The target is arsenate reductase (glutaredoxin) from unclassified Flavobacteriaceae.

Target sequence: MMSLTLYHNPRCRKSREAVQYLEENNLSFEIVKYLEHPFDKNTLSDVLKKIDRKPSEILRKNEVLWKNQYASKNLSENKILELLVNEPKLIERPIVTAANKGVLARPIENLIDFLK

Starting nanobody, numbered sequentially along its chain: EVQLVESGGGLVQPGGSLRLSCAASGRTFRIGRMGWFRQAPGQEREFVALISWYYGTTDYSDSAKGRFTISRDNAKNTVYLQMNSLKPEDTGVYFCAARDKYNIALWYWGQGTQVTVSS

Computed backbone of the complex, before any changes:
Amino acid sequence: MMSLTLYHNPRCRKSREAVQYLEENNLSFEIVKYLEHPFDKNTLSDVLKKIDRKPSEILRKNEVLWKNQYASKNLSENKILELLVNEPKLIERPIVTAANKGVLARPIENLIDFLK
Amino acid sequence: EVQLVESGGGLVQPGGSLRLSCAASGRTFRIGRMGWFRQAPGQEREFVALISWYYGTTDYSDSAKGRFTISRDNAKNTVYLQMNSLKPEDTGVYFCAARDKYNIALWYWGQGTQVTVSS
């Protein structure tokens, strides 16, 4: 069976919906609370490759931290990657991965289609 | 939306080679994965190969692996399928396909190009 990892923020409704979907479908998965057990550069890079998203494409641009300190600076993708490692609240969620692939489960239909 | 235009199909003898191209236009920023499916007469459309847009990660069907190579040119919004060691069972209509990055249930399709492998 597919071994799944859910990168989870319990305060996020869509992240909770992903947990519920996996549980209701009796799927085996591991939860990583990435605000408590943060990515490093290598582990975040691996997740980004699995979901085929550059760092800027998982950046939560509505966050006050982003708007006030970084939005005007035209950061390179590598600098955004470093920012996301240092400020994990800026990472869009939830993310679900398997061994070689993954999805940003926003909207939830992406998770449903990923698991088909 | 995203429009896909295939080229490079044709008639080739067994053991031969063909190179398919697919150019994307329109809202190409939507593309996450792009590649090829094929359909033989009386059969369902089947996966051949996909390449991811940003990282270039490839995925091949068992029948394509080792004989076909997918590649991309992001500057031209184009993917290529190099098909070597062609067999009669590779005959079919080859459809370019692109998968939406933000809604992965959504696919865009080309019109298809005929590939015929026959002596």

All structures and binding changes here are computed predictions, not measurements.

Q: What does G32F, in the nanobody's CDR1 loop, do?

A: It is predicted to diminish binding greatly. Gly32 only grazes the target's Asp52, and with phenylalanine there is no reliable bound arrangement, perhaps because the ring lacks room. The starting design remains the parent, the best design so far, from which each variant is made.

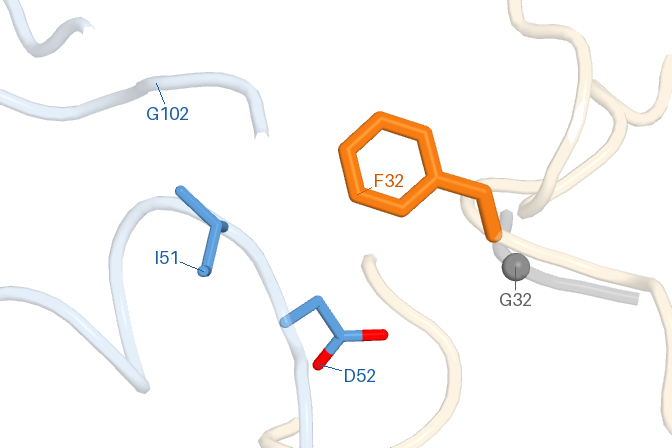
G32F beside target Ile51, Asp52 and Gly102, with the old residue in gray, the new one in orange and the target's residues in blue. Each close-up shows one of several predicted models, with close polar atoms joined by dashes; the text counts only contacts that most of the models share.

Q: How does Y55D, in CDR2, fare?

A: This variant comes out far behind in the prediction. Tyr55 lies against the target's Leu48, Lys49 and Asp52, where a helix gives way to a loop. It also hydrogen-bonds to the backbone of target Arg53 and, through its own backbone, to Asp52. With aspartate the nanobody's placement is uncertain, suggesting that a short, charged side chain cannot replace the broad ring.

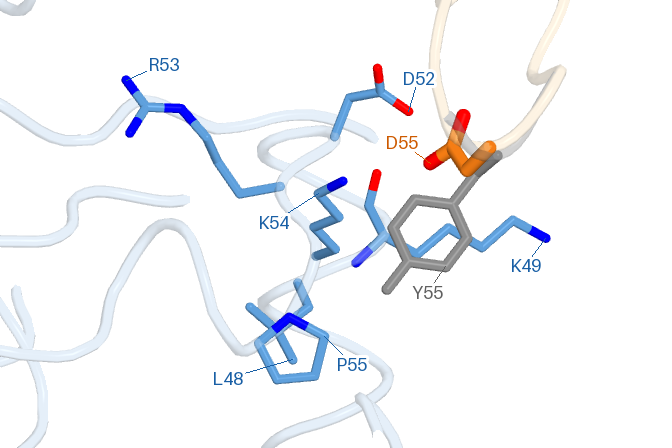
Y55D laid onto the parent's pose, with target Leu48, Lys49, Asp52 and Arg53.

Q: What about Y102H, in CDR3?

A: The mutation is expected to hurt. Histidine keeps the backbone hydrogen bond to the target's Asn110 but loses tyrosine's packing against target Arg53. The neighbouring nanobody residue, Lys101, stops resting on that arginine too. A smaller, more polar ring may support this stretch of the loop less well.

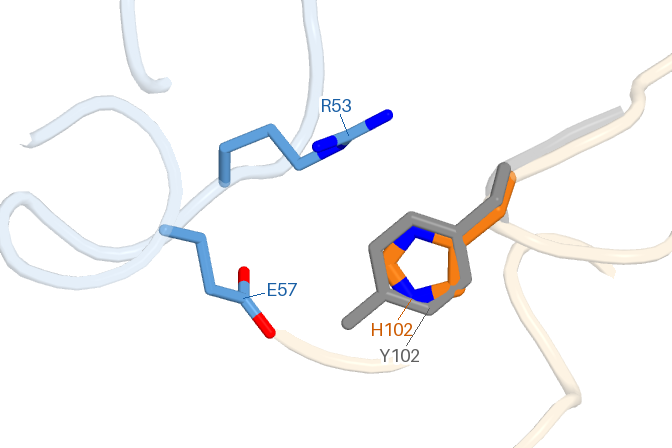
Y102H with target Arg53 and Glu57.

Q: Further along CDR3, what is the effect of I104A?

A: It is expected to hurt badly. Ile104 nestles against Asn110, Asp113 and Phe114 on a target helix, and its backbone hydrogen-bonds to Asn110. The alanine variant has no dependable binding mode, probably because a methyl group covers too little of this surface.

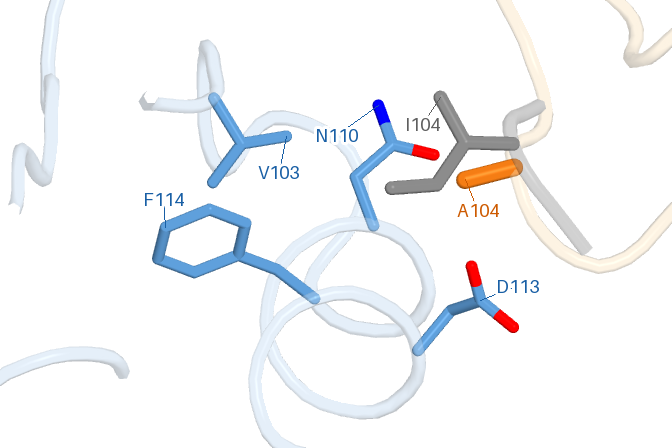
I104A with target Val103, Asn110, Asp113 and Phe114.

Q: And I104F, at the same position?

A: This one is predicted to boost binding. Phe104 keeps the contacts with the target's Asn110 and Phe114, gives up Asp113 and reaches Val103 on a target strand. The larger ring plausibly suits the nonpolar surface of Val103 and Phe114. Elsewhere, nanobody Arg33 gains a hydrogen bond to the backbone of target Lys50, while nanobody Lys101 loses its packing against target Arg53. The I104F variant becomes the parent.

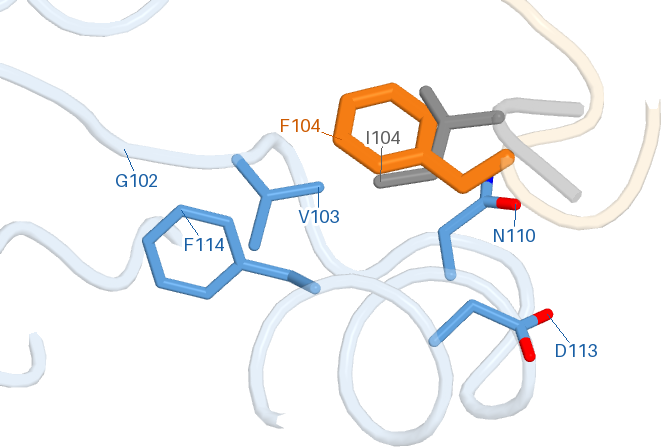
I104F with target Val103, Asn110, Asp113 and Phe114.

Q: How does F104V compare with this new parent?

A: It lands far behind in the prediction. Valine touches the target's Asn110 and Asp113 and keeps the backbone hydrogen bond, but appears too short for Val103 and Phe114. The nanobody's Arg33 and Tyr55 also lose their hydrogen bonds to the target backbone. A new salt bridge from nanobody Arg99 to target Asp113 and restored packing by nanobody Lys101 do not make up the difference.

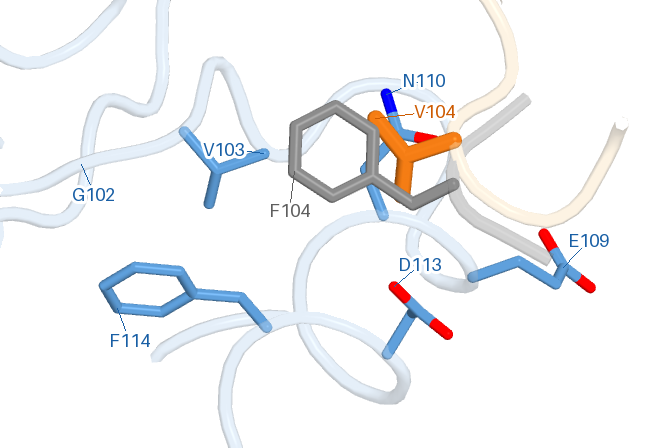
F104V with target Val103, Asn110, Asp113 and Phe114.

Q: Back in CDR1, what does G32R do?

A: Predicted binding is sharply diminished. Where glycine sat lightly beside the target's Asp52, arginine leaves the complex without a trustworthy structure. A positive charge might seem a natural partner for that aspartate, but bulk may be the obstacle, as with phenylalanine.

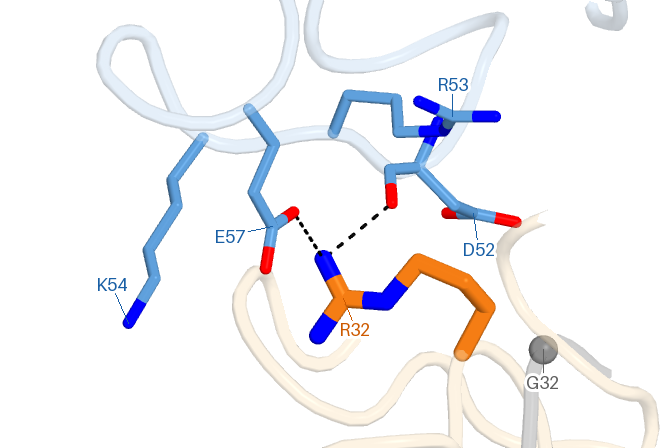
G32R with target Asp52, Arg53, Lys54 and Glu57.

Q: What happens with F104P in CDR3?

A: The change is expected to hurt severely, and no clear docking emerges. Proline removes the aromatic ring that spans the target's Val103 and Phe114. It also restricts the backbone and lacks an amide hydrogen, which could disturb the hydrogen bond to target Asn110.

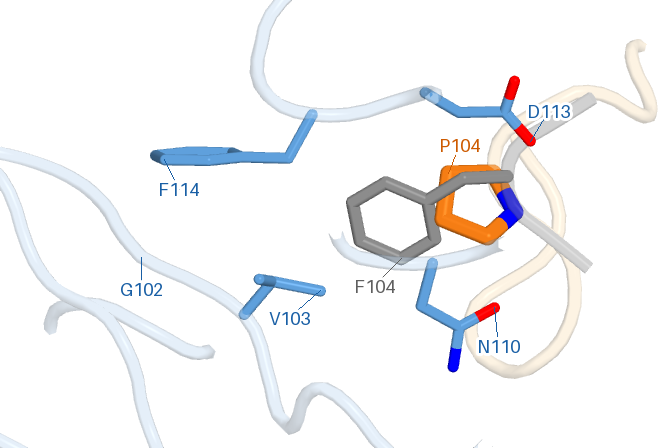
F104P with target Val103, Asn110, Asp113 and Phe114.

Q: How does Y55D fare now that the parent carries Phe104?

A: Again it comes out far behind in the prediction, with no settled position on the target. Phe104 apparently cannot compensate for removing the CDR2 tyrosine that covers the target's Leu48 and Lys49. An aspartate may also be repelled by target Asp52.

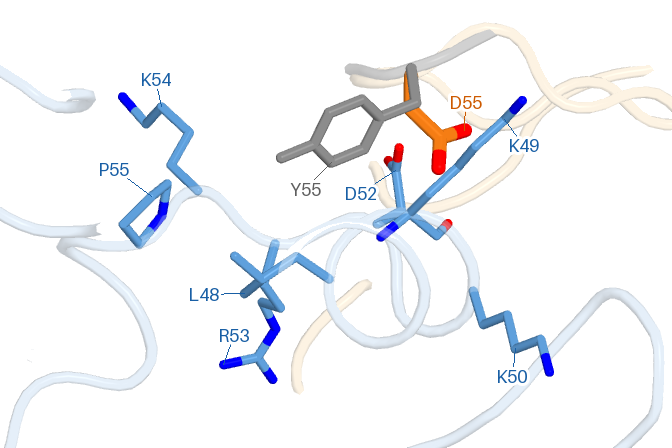
Y55D laid onto the parent's pose, with target Leu48, Lys49, Lys50, Asp52 and Arg53.

Q: What if the mutation is Y55M?

A: Methionine is also predicted to diminish binding greatly, and the variant cannot be placed reliably. Hydrophobic character alone thus seems insufficient. Methionine has neither tyrosine's flat ring to lay against the target helix nor its hydroxyl to offer the backbone of target Arg53.

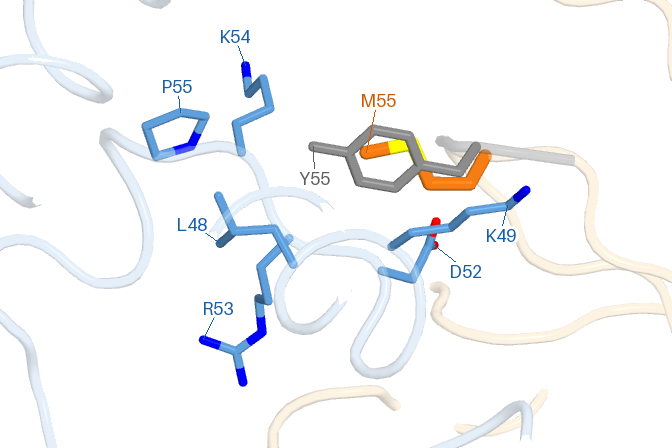
Y55M with target Leu48, Lys49, Asp52 and Arg53.

Q: What does G32T do in CDR1?

A: It comes out ahead in the prediction. Threonine brushes the target's Ile51 as well as Asp52, and nanobody Lys101 regains its packing against target Arg53. Such light contacts do not fully explain the gain, though a compact side chain may fit or steady the loop where phenylalanine and arginine cannot. G32T joins I104F in the parent.

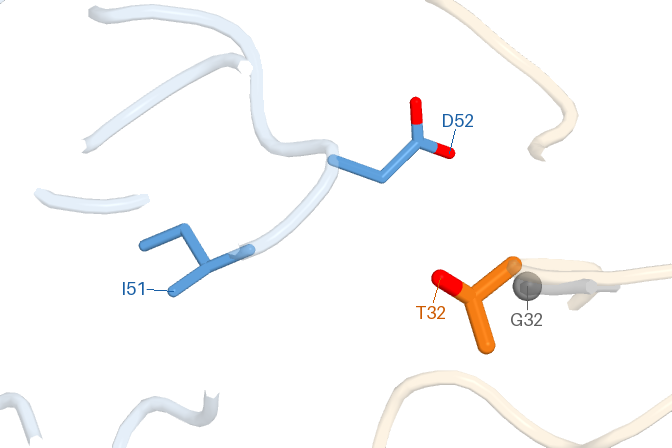
G32T with target Ile51 and Asp52.

Q: How does Y102F, in CDR3, turn out?

A: Predicted binding is about unchanged, so the parent keeps tyrosine. Phenylalanine holds the backbone hydrogen bond to the target's Asn110 but no longer leans on target Arg53. Neither that contact nor the hydroxyl seems essential, so histidine's earlier setback may owe more to its polarity or its effect on nanobody Lys101.

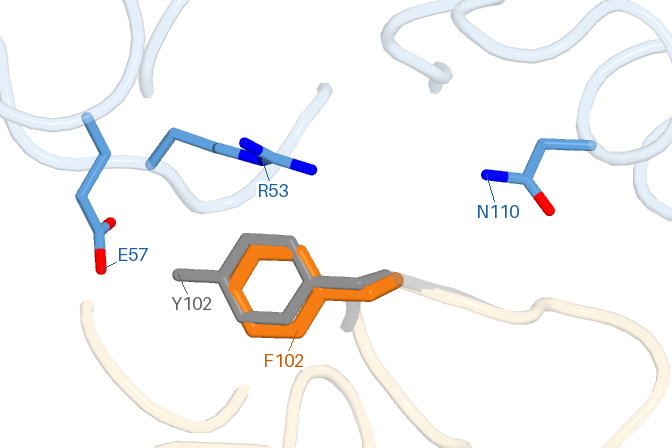
Y102F with target Arg53, Glu57 and Asn110.

Q: Next door, what is the effect of K101E?

A: Reversing the charge is expected to hurt a great deal. Lys101 forms a salt bridge with the target's Glu57, lies against both Glu57 and Arg53, and hydrogen-bonds to Arg53 through its backbone. The glutamate variant yields no convincing complex, probably because attraction to Glu57 turns into repulsion.

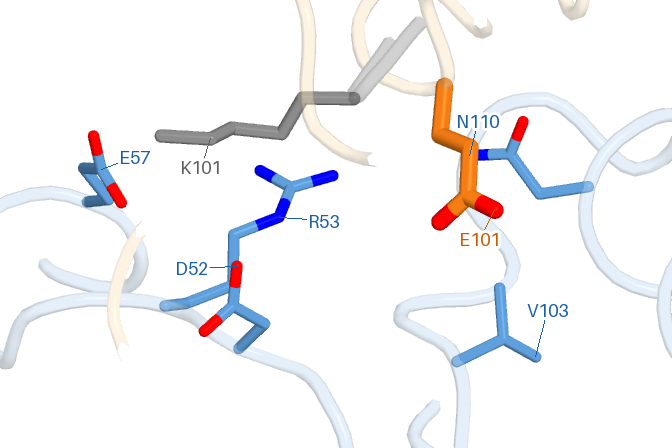
K101E with target Asp52, Arg53 and Glu57.

Q: What does F104V do with Thr32 in the parent?

A: Once more, it is predicted to diminish binding steeply. Valine trades the target's Val103 and Phe114 for Asp113. Nanobody Thr32 gains a hydrogen bond to target Asp52, and nanobody Arg99 swaps its hydrogen bond to the Asp113 backbone for a salt bridge with that residue. These polar contacts seem a poor exchange for the ring's nonpolar packing.

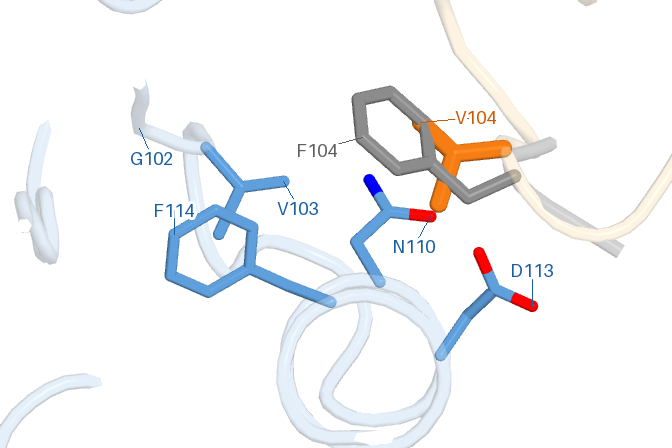
F104V with target Gly102, Val103, Asn110, Asp113 and Phe114.

Q: What about A105G, also in CDR3?

A: The variant comes out roughly level in the prediction, and the parent keeps alanine. Both residues hydrogen-bond to the target's Asp113 through their backbone, so the methyl group appears to add little.

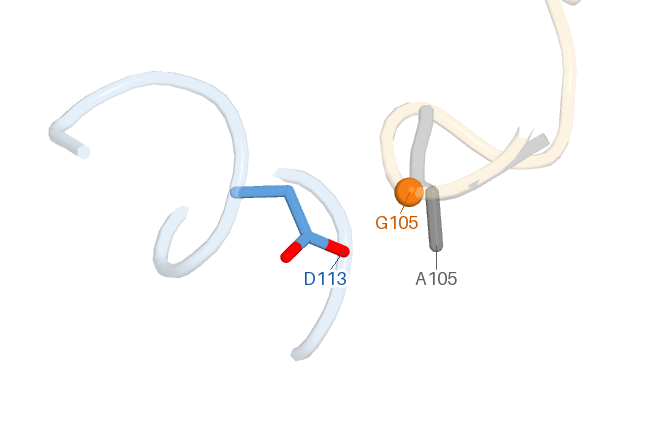
A105G with target Asp113.

Q: How does S52K, in CDR2, fare?

A: It falls far behind in the prediction. The nanobody's Ser52 sits against the target's Asp52 and hydrogen-bonds to it. With lysine, the bound arrangement is in doubt. Despite its complementary charge, the long side chain may crowd a site where the backbones of nanobody Trp53, Tyr54 and Tyr55 also hold that aspartate.

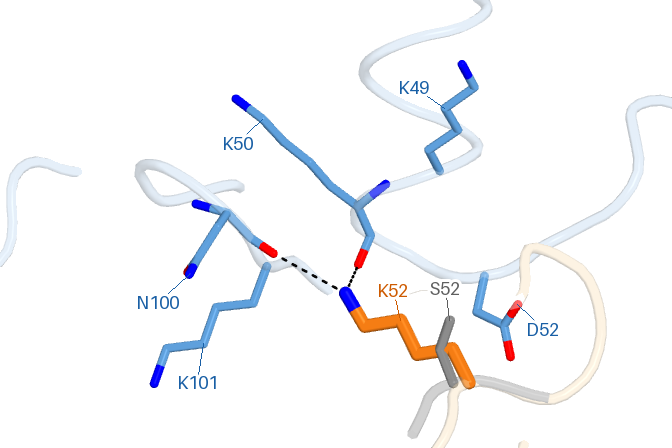
S52K with target Lys49, Lys50, Asp52, Asn100 and Lys101.

Q: What happens with K101N in CDR3?

A: It is expected to hurt greatly. Asparagine keeps the backbone hydrogen bond to the target's Arg53 but loses the salt bridge to Glu57 and the packing against both. Nanobody Arg99 also loses its hydrogen bond to the backbone of target Asp113. Since even a neutral replacement is costly, lysine's positive charge, its reach or both probably matter.

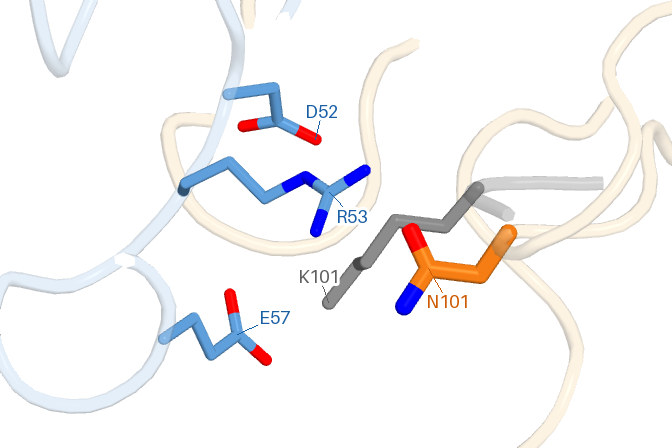
K101N with target Asp52, Arg53 and Glu57.

Q: Which design is best overall?

A: The nanobody carrying G32T and I104F comes out far ahead of the start in the prediction, with an interface modelled at moderate confidence.

Final sequence: EVQLVESGGGLVQPGGSLRLSCAASGRTFRITRMGWFRQAPGQEREFVALISWYYGTTDYSDSAKGRFTISRDNAKNTVYLQMNSLKPEDTGVYFCAARDKYNFALWYWGQGTQVTVSS

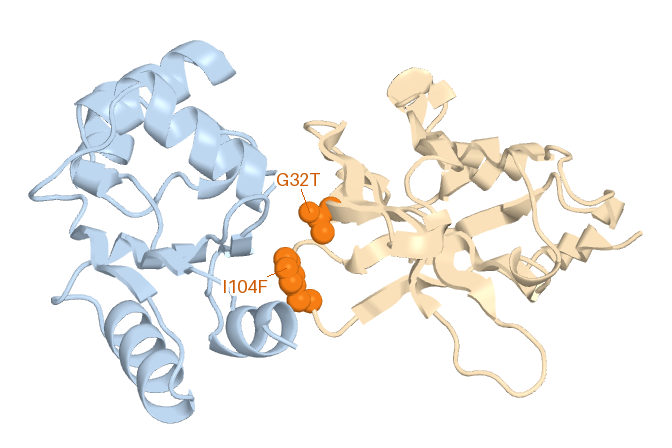
The final complex, with the target in pale blue, the nanobody in pale orange and the side chains changed by G32T and I104F as orange spheres.

Q: What does this target want from a binder?

A: The predictions favor a CDR2 that closes around the target's Asp52, using a small hydrogen-bonding side chain, Ser52, and the backbone of the next residues. They also favor nanobody Tyr55, whose ring covers target Leu48 and Lys49. In CDR3 they favor a long, positive Lys101 facing target Glu57, and a large aromatic Phe104 reaching target Val103 and Phe114. A compact threonine is the best residue tried at nanobody position 32. Nanobody positions 102 and 105 bond through their backbones and tolerate phenylalanine and glycine, respectively.

The changes to avoid in the nanobody, by these predictions, are bulky or long residues at 32, lysine at 52, aspartate or methionine at 55, loss of the lysine at 101, histidine at 102, and short side chains or proline at 104. An opposite charge nearby does not ensure a gain, and extra polar contacts need not repay lost hydrophobic packing.